# An antibody interface on a bacterial Mop domain-containing protein

The starting design was an antibody Fv whose heavy and light chains lay across strands and loops of a bacterial Mop domain-containing protein. All structures and binding changes here came from a computational model of the interface, and none was measured.

Target sequence: MAAFVGTETIVPGRVQEVADGLAAVKVGERLIEAGGEVAAGDGVLVCIRPEDVTLGPPGDGGPTSARNRLPATVTRITPAGPWVRVELDAGFPLVALITKQSLEELSLAPGSAAVATLKATAVHLIRRQVTGDR

Starting design: VH: QVQLVQSGAEVKKPGASVKVSCKASGYTSTFPTSHWVRQAPGQGLEWMGNIYPSSGTTNYAEKFKNRVTMTRDTSISTAYMELSRLRSDDTAVYYCARQGNGSNTLYWGQGTLVTVSS VL: DIVMTQSPLSLPVTPGEPASISCRSSQNLESVLEIYYLEWYLQKPGQSPQLLIYKASNRDSGVPDRFSGSGSGTDFTLKISRVEAEDVGVYYCFQRSHDLSTFGQGTKVEIK

A model of the two together, with the target as the first chain:
């Protein structure tokens, strides 16, 4: 029963800049790094799968290849088969999928602080209609 | 060590508003979902609502939702609760409480006595 | 809003005897893989509330083992195996499983 949920996070964003193959996308008050063929000014949907979100404790972790580190608070915790579905306020709605062991090790409860990390390669952009074609 | 310091006691007339502040010292600007809880004299604890720091999204108990506004200023680690259209039965101690991370303890402020009298 | 109903509201006790406090929710508190976000607090006279039990059955650090929590669904219980004089105060259950949290009315424990 685990993980038959698809992409749980689908939020609107706007590409602010593109450099070195990475887009900086504004989502709410956050900047999210993603790959994709987009240009500055483009409207996009930012799509993130729950299984691609890693949760850790607040504060600085060591260096990782994950480009996105999002301070967040837990808003809701629900079962997802043998897994735990965690809804977060990361400045925008974000969903993570974790194990019961991780839930316990991180001492997560509604209201808990966490840091969500994800690689730029795990952030998928769907372009919306570009400005000026209409 | 986390400490929550609330603004001082207030005396208000019916119909006025009050705004109580709660400043956290110690670590971690990403921590605190801030809760507000009140306790009228000789009565139990009453949860009023909370605010998530990242988005500023609020959840209000039904009893208060039409009169309460919770805000925060993350740059100074301070949460605010404003209660409008005060009446005498709003006389209470108002607590802020913050969800701890890595601990299941709520950290409580010292409380703010608000007295509403004509 | 989920209503939490405590019983009894007043509980006079003799030191050394057991005590039990019930907390019932107006609707099923959803578990997350057998985890319930249900807490017990003690407010001693003149003090802020202090956590005793989290996740229905876990003692907070420094809480004596005479305190225990149990329950599931709509029914939760705090037990004190041998009441001591320092245990006087008002006990609250508190749920926070969703957006809105609620306290029970409180149970005043006092020495008779």
């Amino acid at each position: 029963m685990a993980a038959f949920v698809g992409t749980e996070t689908i939020v609107p964003g706007r590409v602010q800049e593109v450099a070195d193959g990475l887009a900086a996308v504004k989502v709410g008050e956050r900047l999210i790094e993603a790959g994709g063929e987009v240009a500055a000014g483009d409207g996009v949907l930012v799509c993130i799968r729950p299984e691609d979100v890693t949760l850790g404790p607040p504060g600085d972790g060591g260096p990782t290849s994950a480009r996105n580190r999002l301070p967040a608070t837990v808003t809701r915790i629900t079962p997802a088969g043998p897994w735990v579905r965690v809804e977060l306020d990361a400045g925008f709605p974000l969903v993570a999928l974790i194990t019961k062991q991780s839930l316990e090790e991180l001492s997560l409860a509604p209201g808990s602080a966490a840091v969500a990390t994800l690689k730029a390669t795990a952030v998928h952009l769907i372009r919306r209609q570009v400005t000026g074609d209409r | 060590q986390v400490q929550l310091v609330q603004s001082g006691a207030e005396v208000k007339k019916p119909g006025a508003s009050v705004k109580v502040s709660c400043k956290a010292s110690g670590y971690t600007s990403t921590f605190p979902t801030s809760h507000w809880v009140r306790q009228a004299p000789g009565q139990g604890l009453e949860w009023m609502g909370n605010i998530y720091p990242s988005s500023g999204t609020t959840n209000y108990a039904e009893k208060f939702k039409n009169r309460v506004t919770m805000t925060r200023d993350t740059s100074i680690s301070t949460a605010y609760m404003e209660l409008s259209r005060l009446r005498s039965d709003d006389t209470a101690v108002y607590y802020c409480a913050r969800q701890g991370n890595g601990s299941n303890t709520l950290y409580w402020g010292q409380g703010t006595l608000v007295t509403v009298s004509s | 809003d989920i209503v939490m109903t405590q019983s009894p509201l007043s509980l006079p006790v003799t030191p050394g005897e057991p005590a039990s406090i019930s907390c019932r929710s107006s609707q099923n508190l959803e578990s997350v893989l057998e985890i319930y976000y249900l807490e017990w607090y003690l407010q001693k006279p003149g003090q802020s509330p202090q956590l005793l039990i989290y996740k229905a059955s876990n003692r907070d650090s420094g809480v004596p083992d005479r305190f225990s929590g149990s329950g599931s669904g709509t029914d939760f219980t705090l037990k004190i195996s041998r009441v001591e004089a320092e245990d006087v105060g008002v006990y609250y259950c508190f749920q926070r499983s969703h957006d809105l949290s609620t306290f029970g009315q409180g149970t005043k424990v006092e020495i008779k």

Residues are numbered sequentially along each chain. Antibody residues are marked heavy or light, and unmarked residues belong to the target.

Heavy CDR-H1 touched Pro71 and Gly111, while CDR-H2 covered Thr73, Thr75 and Asp89 and hydrogen-bonded to Arg30. CDR-H3 reached Pro58, Gly111 and Ser112. Light CDR-L1 spanned Ile77 through Pro79, Val84, Lys100 and Leu108 through Pro110, and light Arg96 in CDR-L3 hydrogen-bonded to the Pro110 backbone.

## Contacts across both chains

Heavy Pro53Ser + heavy Gly102Leu + light Leu33Gln + light Tyr37Val was a large predicted loss for binding. The model could not place this design reliably. Light Tyr37 had rested on Ile77, Ala109 and Pro110 and hydrogen-bonded to the Leu108 backbone. Valine is shorter and lacks a hydroxyl, but the other changes may have mattered as much.

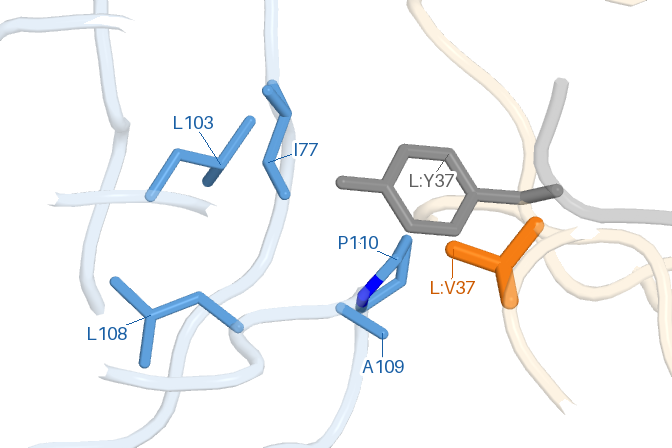
Light Tyr37Val near Ile77, Leu108, Ala109 and Pro110, with the old side chain gray, the new one orange and target residues blue. These views use one predicted model apiece and draw its polar contacts as dashes; the discussion ignores those that don't recur across predictions.

Heavy Phe31Ile + heavy Tyr52Arg + light Glu34Ile + light Arg96Ser likely disfavored complex formation strongly, and again left the pose uncertain. It removed both the heavy Tyr52 ring from Thr75 and Asp89 and the long light Arg96 side chain that reached Pro110. The starting design stayed ahead.

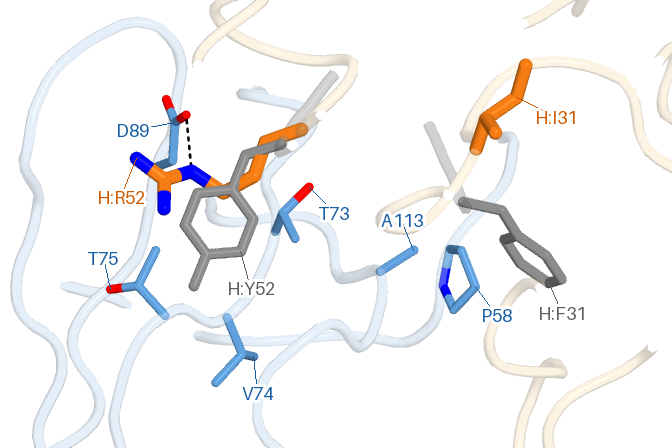
Heavy Tyr52Arg and heavy Phe31Ile near Thr73, Thr75, Asp89 and Ala113.

## Light CDR-L1 beside Lys100

The light Leu33Asp variant was compared with the starting design, and its predicted binding was judged better. Leucine had touched Val84 and Lys100. Aspartate gave up Val84, kept the backbone hydrogen bond to Lys100 and added a salt bridge with it. Pairing that charge was probably worth more than the hydrophobic contact. Light Ser31 also gained a hydrogen bond to the Ile77 backbone, and the change was carried forward.

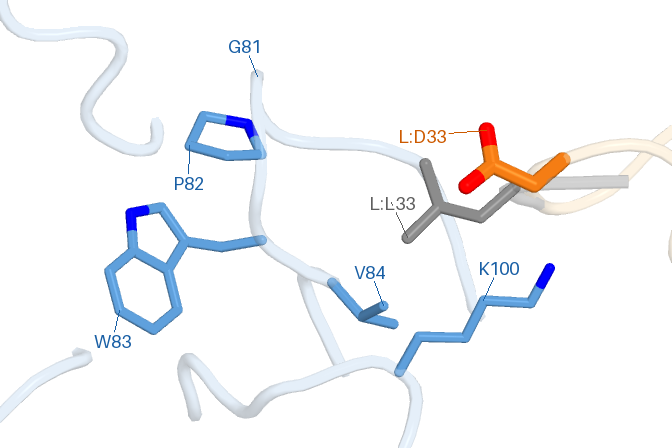
Light Leu33Asp beside Val84 and Lys100.

## Heavy CDR-H1 and CDR-H2 along Thr73

Versus the best design so far, heavy Phe31Tyr + heavy Pro32Asn was predicted to bind better. Both old residues had only grazed the target. Heavy Tyr31 now lay against Pro71 and hydrogen-bonded through its backbone to Thr73, while heavy Asn32 met Ala113. Replacing proline may have let the loop settle closer, though neither change was tested alone. Both were kept.

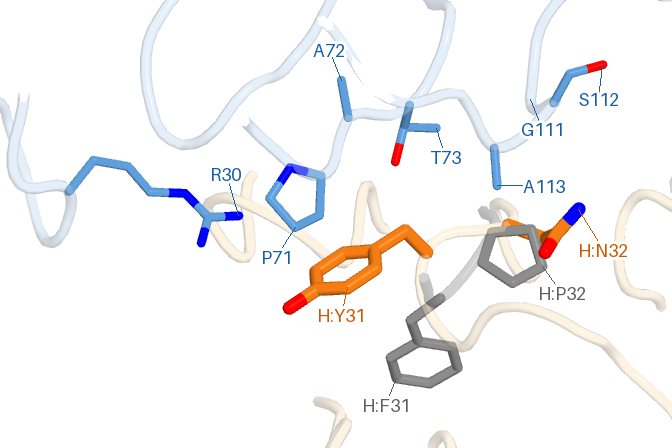
Heavy Phe31Tyr and heavy Pro32Asn near Pro71, Thr73 and Ala113.

Heavy Tyr52His + heavy Pro53Leu was a predicted loss for binding. Histidine gained a hydrogen bond to Asp89 but shifted from Thr75 to Thr73, and leucine lost proline's contact with Thr73. Neighboring heavy Ser54 let go of Arg30 and Pro71, suggesting that the loop had been disturbed.

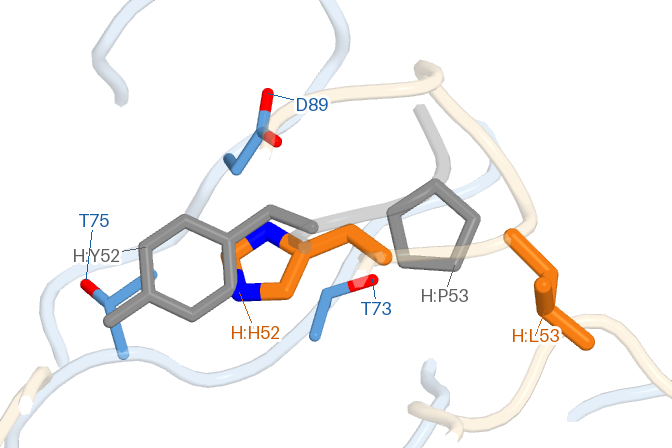
Heavy Tyr52His and heavy Pro53Leu near Thr73, Thr75 and Asp89.

Heavy Tyr31Val + heavy Pro53Ser + heavy Asn101Phe + light Val32Gly likely disfavored complex formation by a wide margin. Heavy Val31 still touched Pro71 but lacked the backbone bond to Thr73, and heavy Ser53 made no lasting contact. Light Gly32 abandoned most of the patch formed by Ile77, Thr78, Pro79 and Val84, plausibly adding to the cost.

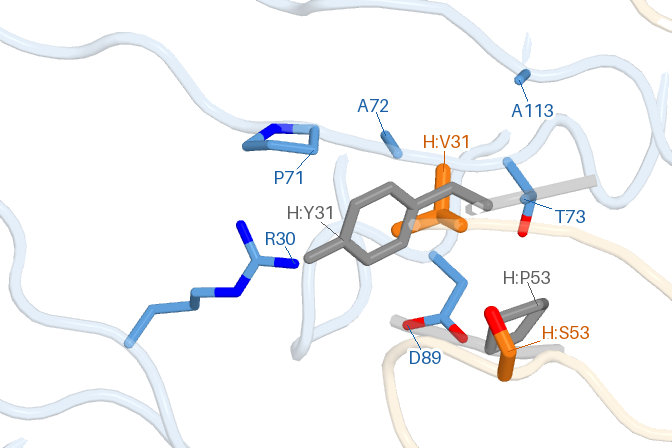
Heavy Tyr31Val and heavy Pro53Ser near Pro71, Ala72 and Thr73.

The heavy Ser54Asn + heavy Gly56Asp + light Asp33Glu + light Tyr37Glu variant was judged far worse in predicted binding than the best design so far. Heavy Asn54 kept the bond to Arg30 but lost those to the Pro71 and Gly91 backbones. Light Glu33 formed no salt bridge with Lys100 despite its charge, and light Glu37 retained only Pro110 of tyrosine's partners.

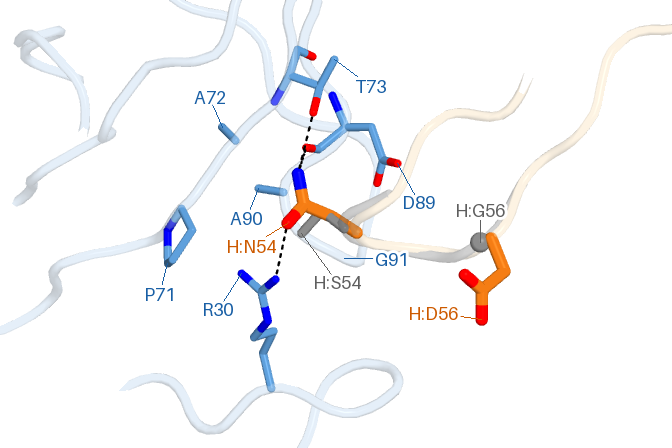
Heavy Ser54Asn and heavy Gly56Asp near Arg30, Pro71, Asp89 and Gly91.

## Heavy CDR-H3 and the surrounding loops

Against the best design so far, heavy Asn101Gly was expected to bind worse. Asparagine had touched Pro58, whereas glycine made no persistent contact. Nearby residues found new hydrogen bonds, so the contacts alone did not explain the result. Glycine may have made the loop too flexible.

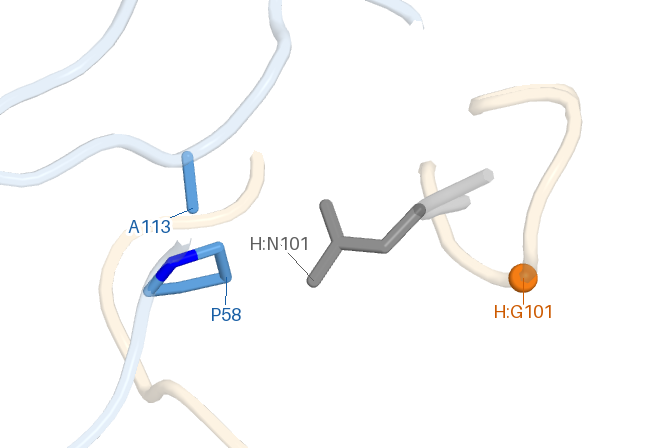
Heavy Asn101Gly near Pro58 and Ala113.

Heavy Gly100Tyr + light Asp33Leu was a modelled loss for binding. Neither residue at heavy position 100 engaged the target. Restoring leucine removed the salt bridge with Lys100, consistent with the earlier benefit of aspartate.

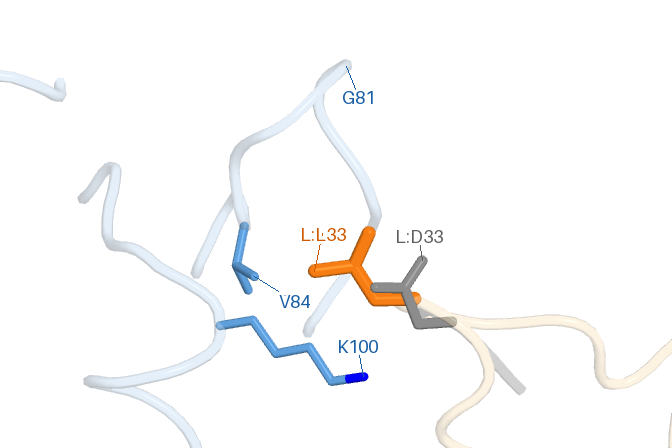
Light Asp33Leu beside Val84 and Lys100.

Heavy Asn32Pro + heavy Pro53Thr + heavy Gln99Leu + heavy Asn104Pro likely disfavored complex formation severely. The original residues had touched Ala113, Thr73, Gly111 and Ala109, respectively. Adding and removing prolines could have reshaped all three heavy loops, but no dependable pose emerged to show it.

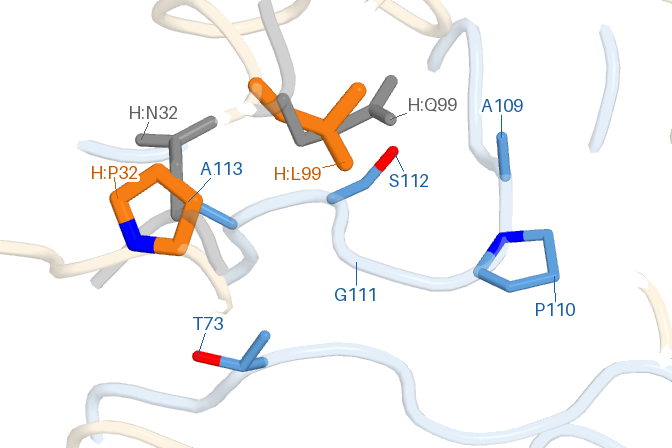
Heavy Gln99Leu and heavy Asn32Pro near Thr73, Gly111 and Ala113.

The heavy Tyr31Pro + light Ser31Arg variant had predicted binding roughly equivalent to the best design so far. Proline lost tyrosine's hold on Pro71 and Thr73, while arginine kept the bond to the Ile77 backbone. A new salt bridge from light Asp99 to Arg76 may have compensated. Neither change was kept.

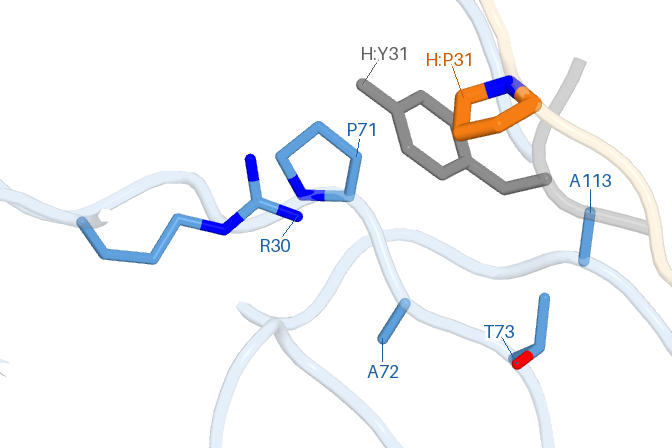
Heavy Tyr31Pro near Pro71, Thr73 and Ala113.

Versus the best design so far, heavy Ser29Thr + heavy Pro53Ile was predicted to bind far worse. Serine had touched Pro58 and proline Thr73. Their bulkier, branched replacements gave no trustworthy pose, leaving the cause unclear.

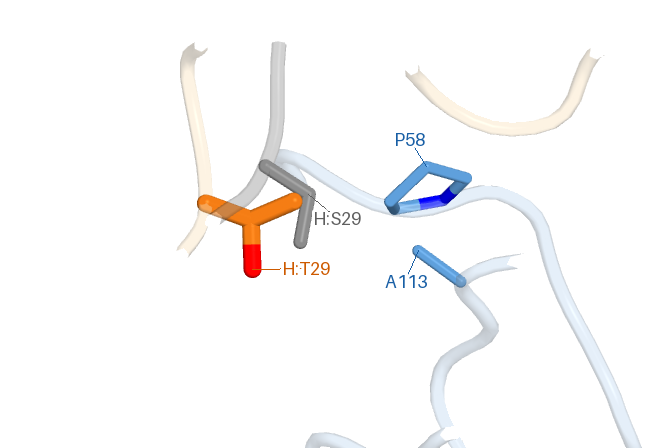
Heavy Ser29Thr near Pro58 and Ala113.

## The Pro110 and Gly111 loop

Light Arg96Leu was a large predicted loss for binding. Arginine had hydrogen-bonded to the Pro110 backbone, whereas leucine, with no side-chain donor, only brushed that residue. A new salt bridge between light Glu30 and Arg76 did not make up the difference. This single change suggested that a long hydrogen-bond donor mattered here.

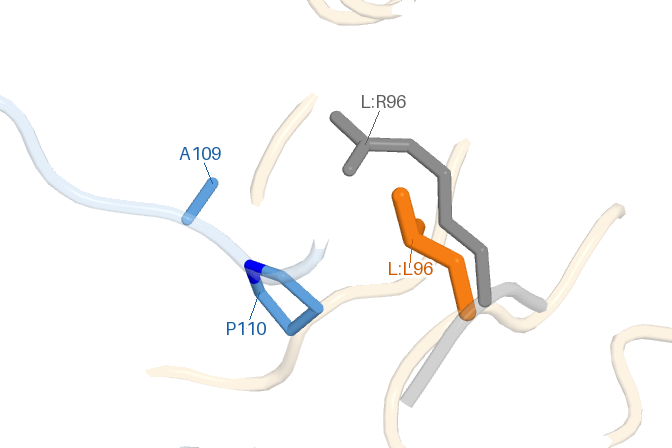
Light Arg96Leu beside Ala109 and Pro110.

Heavy Tyr52His + heavy Gln99Leu likely disfavored complex formation strongly. Histidine kept Thr75 and Asp89 and added Thr73, while leucine kept Gly111 and added Ser112. Heavy Asn104 left Ala109, but the contacts offered little explanation for so large a drop.

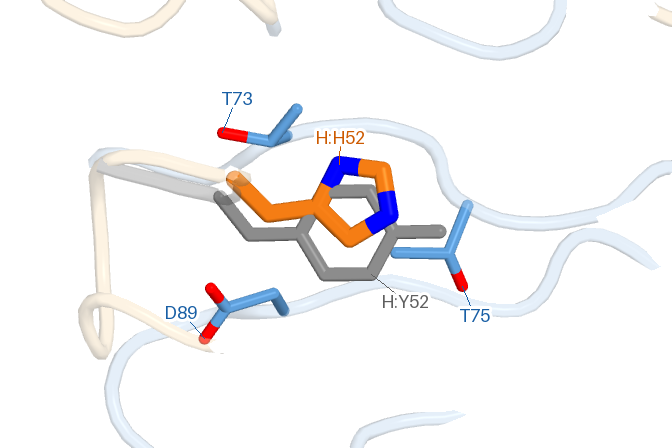
Heavy Tyr52His near Thr73, Thr75 and Asp89.

The heavy Gln99Leu + heavy Asn101Asp variant was judged about equal in predicted binding to the best design so far, and was not kept. Leucine again touched Gly111 and Ser112, aspartate left Pro58, and light Tyr37 lost its bond to Leu108. Since leucine was tolerated here, histidine became the likelier cause of the preceding loss.

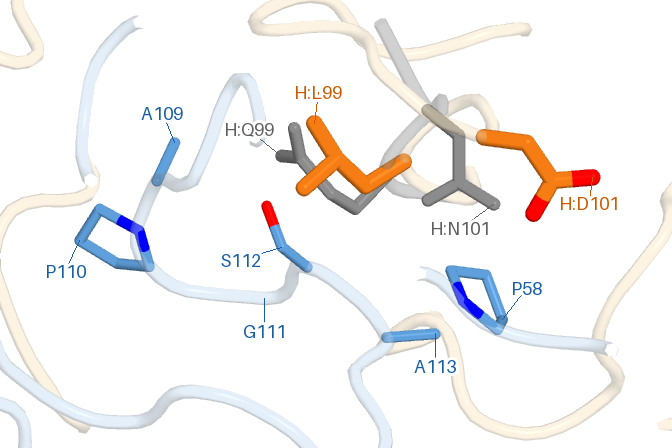
Heavy Gln99Leu and heavy Asn101Asp near Pro58, Gly111 and Ser112.

## Heavy CDR-H2 beside Asp89

Relative to the best design so far, heavy Ser55Tyr was expected to bind far worse. Serine had hydrogen-bonded to Asp89 through both its side chain and backbone. Tyrosine spread over Arg30 and Asp89 through Gly91 and bonded to the Pro71 and Ala90 backbones instead. Heavy Tyr31 and heavy Thr33 lost their backbone bonds, suggesting that the large ring displaced CDR-H1.

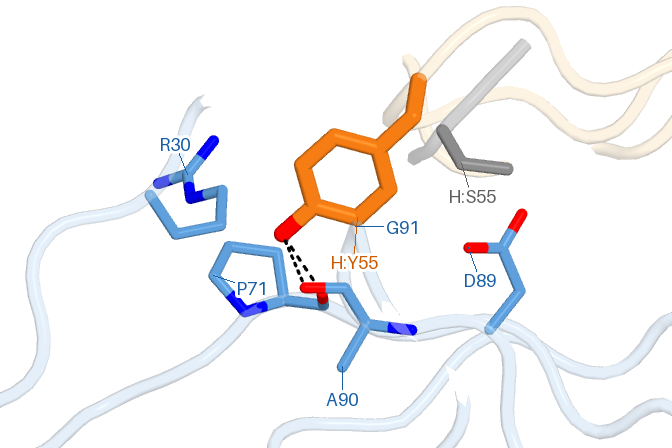
Heavy Ser55Tyr near Arg30, Pro71, Asp89, Ala90 and Gly91.

## The Ile77 patch and both CDR3 loops

Heavy Gln99Thr + heavy Asn104Gly + light Val32Ile + light Ser97Gly was a predicted gain for binding. Threonine kept the Gly111 contact, and both glycines only skimmed the target. Isoleucine covered the same Ile77, Thr78, Pro79 and Val84 patch as valine, perhaps filling it better. Light Glu30 gained a salt bridge with Arg76, while light Ser31 and light Tyr37 lost hydrogen bonds. No change could be credited alone, and all were kept.

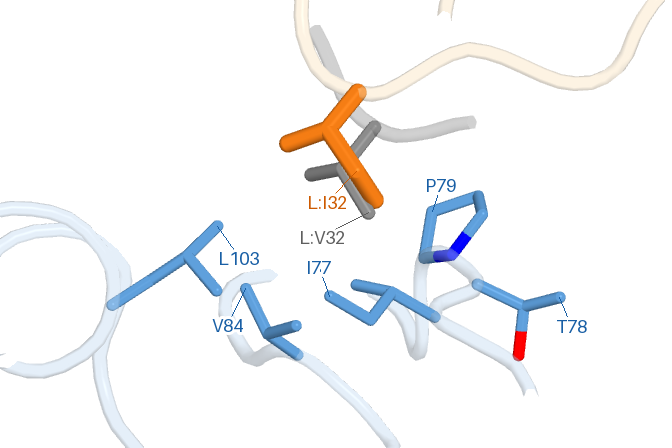
Light Val32Ile against Ile77, Thr78, Pro79 and Val84.

## What the target wants from a binder

The best design overall combined heavy Phe31Tyr + Pro32Asn + Gln99Thr + Asn104Gly with light Val32Ile + Leu33Asp + Ser97Gly. Its interface was modelled confidently, and its predicted binding was far better than that of the starting design.

Final design: VH: QVQLVQSGAEVKKPGASVKVSCKASGYTSTYNTSHWVRQAPGQGLEWMGNIYPSSGTTNYAEKFKNRVTMTRDTSISTAYMELSRLRSDDTAVYYCARTGNGSGTLYWGQGTLVTVSS VL: DIVMTQSPLSLPVTPGEPASISCRSSQNLESIDEIYYLEWYLQKPGQSPQLLIYKASNRDSGVPDRFSGSGSGTDFTLKISRVEAEDVGVYYCFQRGHDLSTFGQGTKVEIK

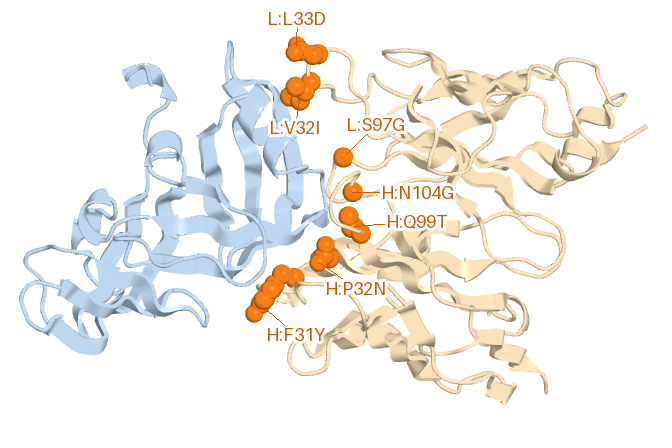
The final complex, with the target pale blue, the binder pale orange and side chains that differ from the start as orange spheres.

The clearest preferences came from single changes. The predictions favored light Asp33, a short acid opposite Lys100, light Arg96, a long donor to the Pro110 backbone, and heavy Ser55, a small hydroxyl beside Asp89. They also preferred asparagine to glycine at heavy position 101.

Combined changes gave weaker support to a branched hydrophobe at light position 32 and to tyrosines at heavy position 52 and light position 37. Heavy Tyr31 with heavy Asn32 suited the surface around Pro71 and Ala113, and heavy Ser54 tied CDR-H2 to Arg30. Every design that replaced heavy Pro53 fared worse, although always with other changes.

The predictions argued against crowding Asp89 with a ring at heavy position 55, or putting leucine where a polar side chain met Lys100 or the Pro110 backbone. Touching more of the target was not enough when it cost well-placed hydrogen bonds.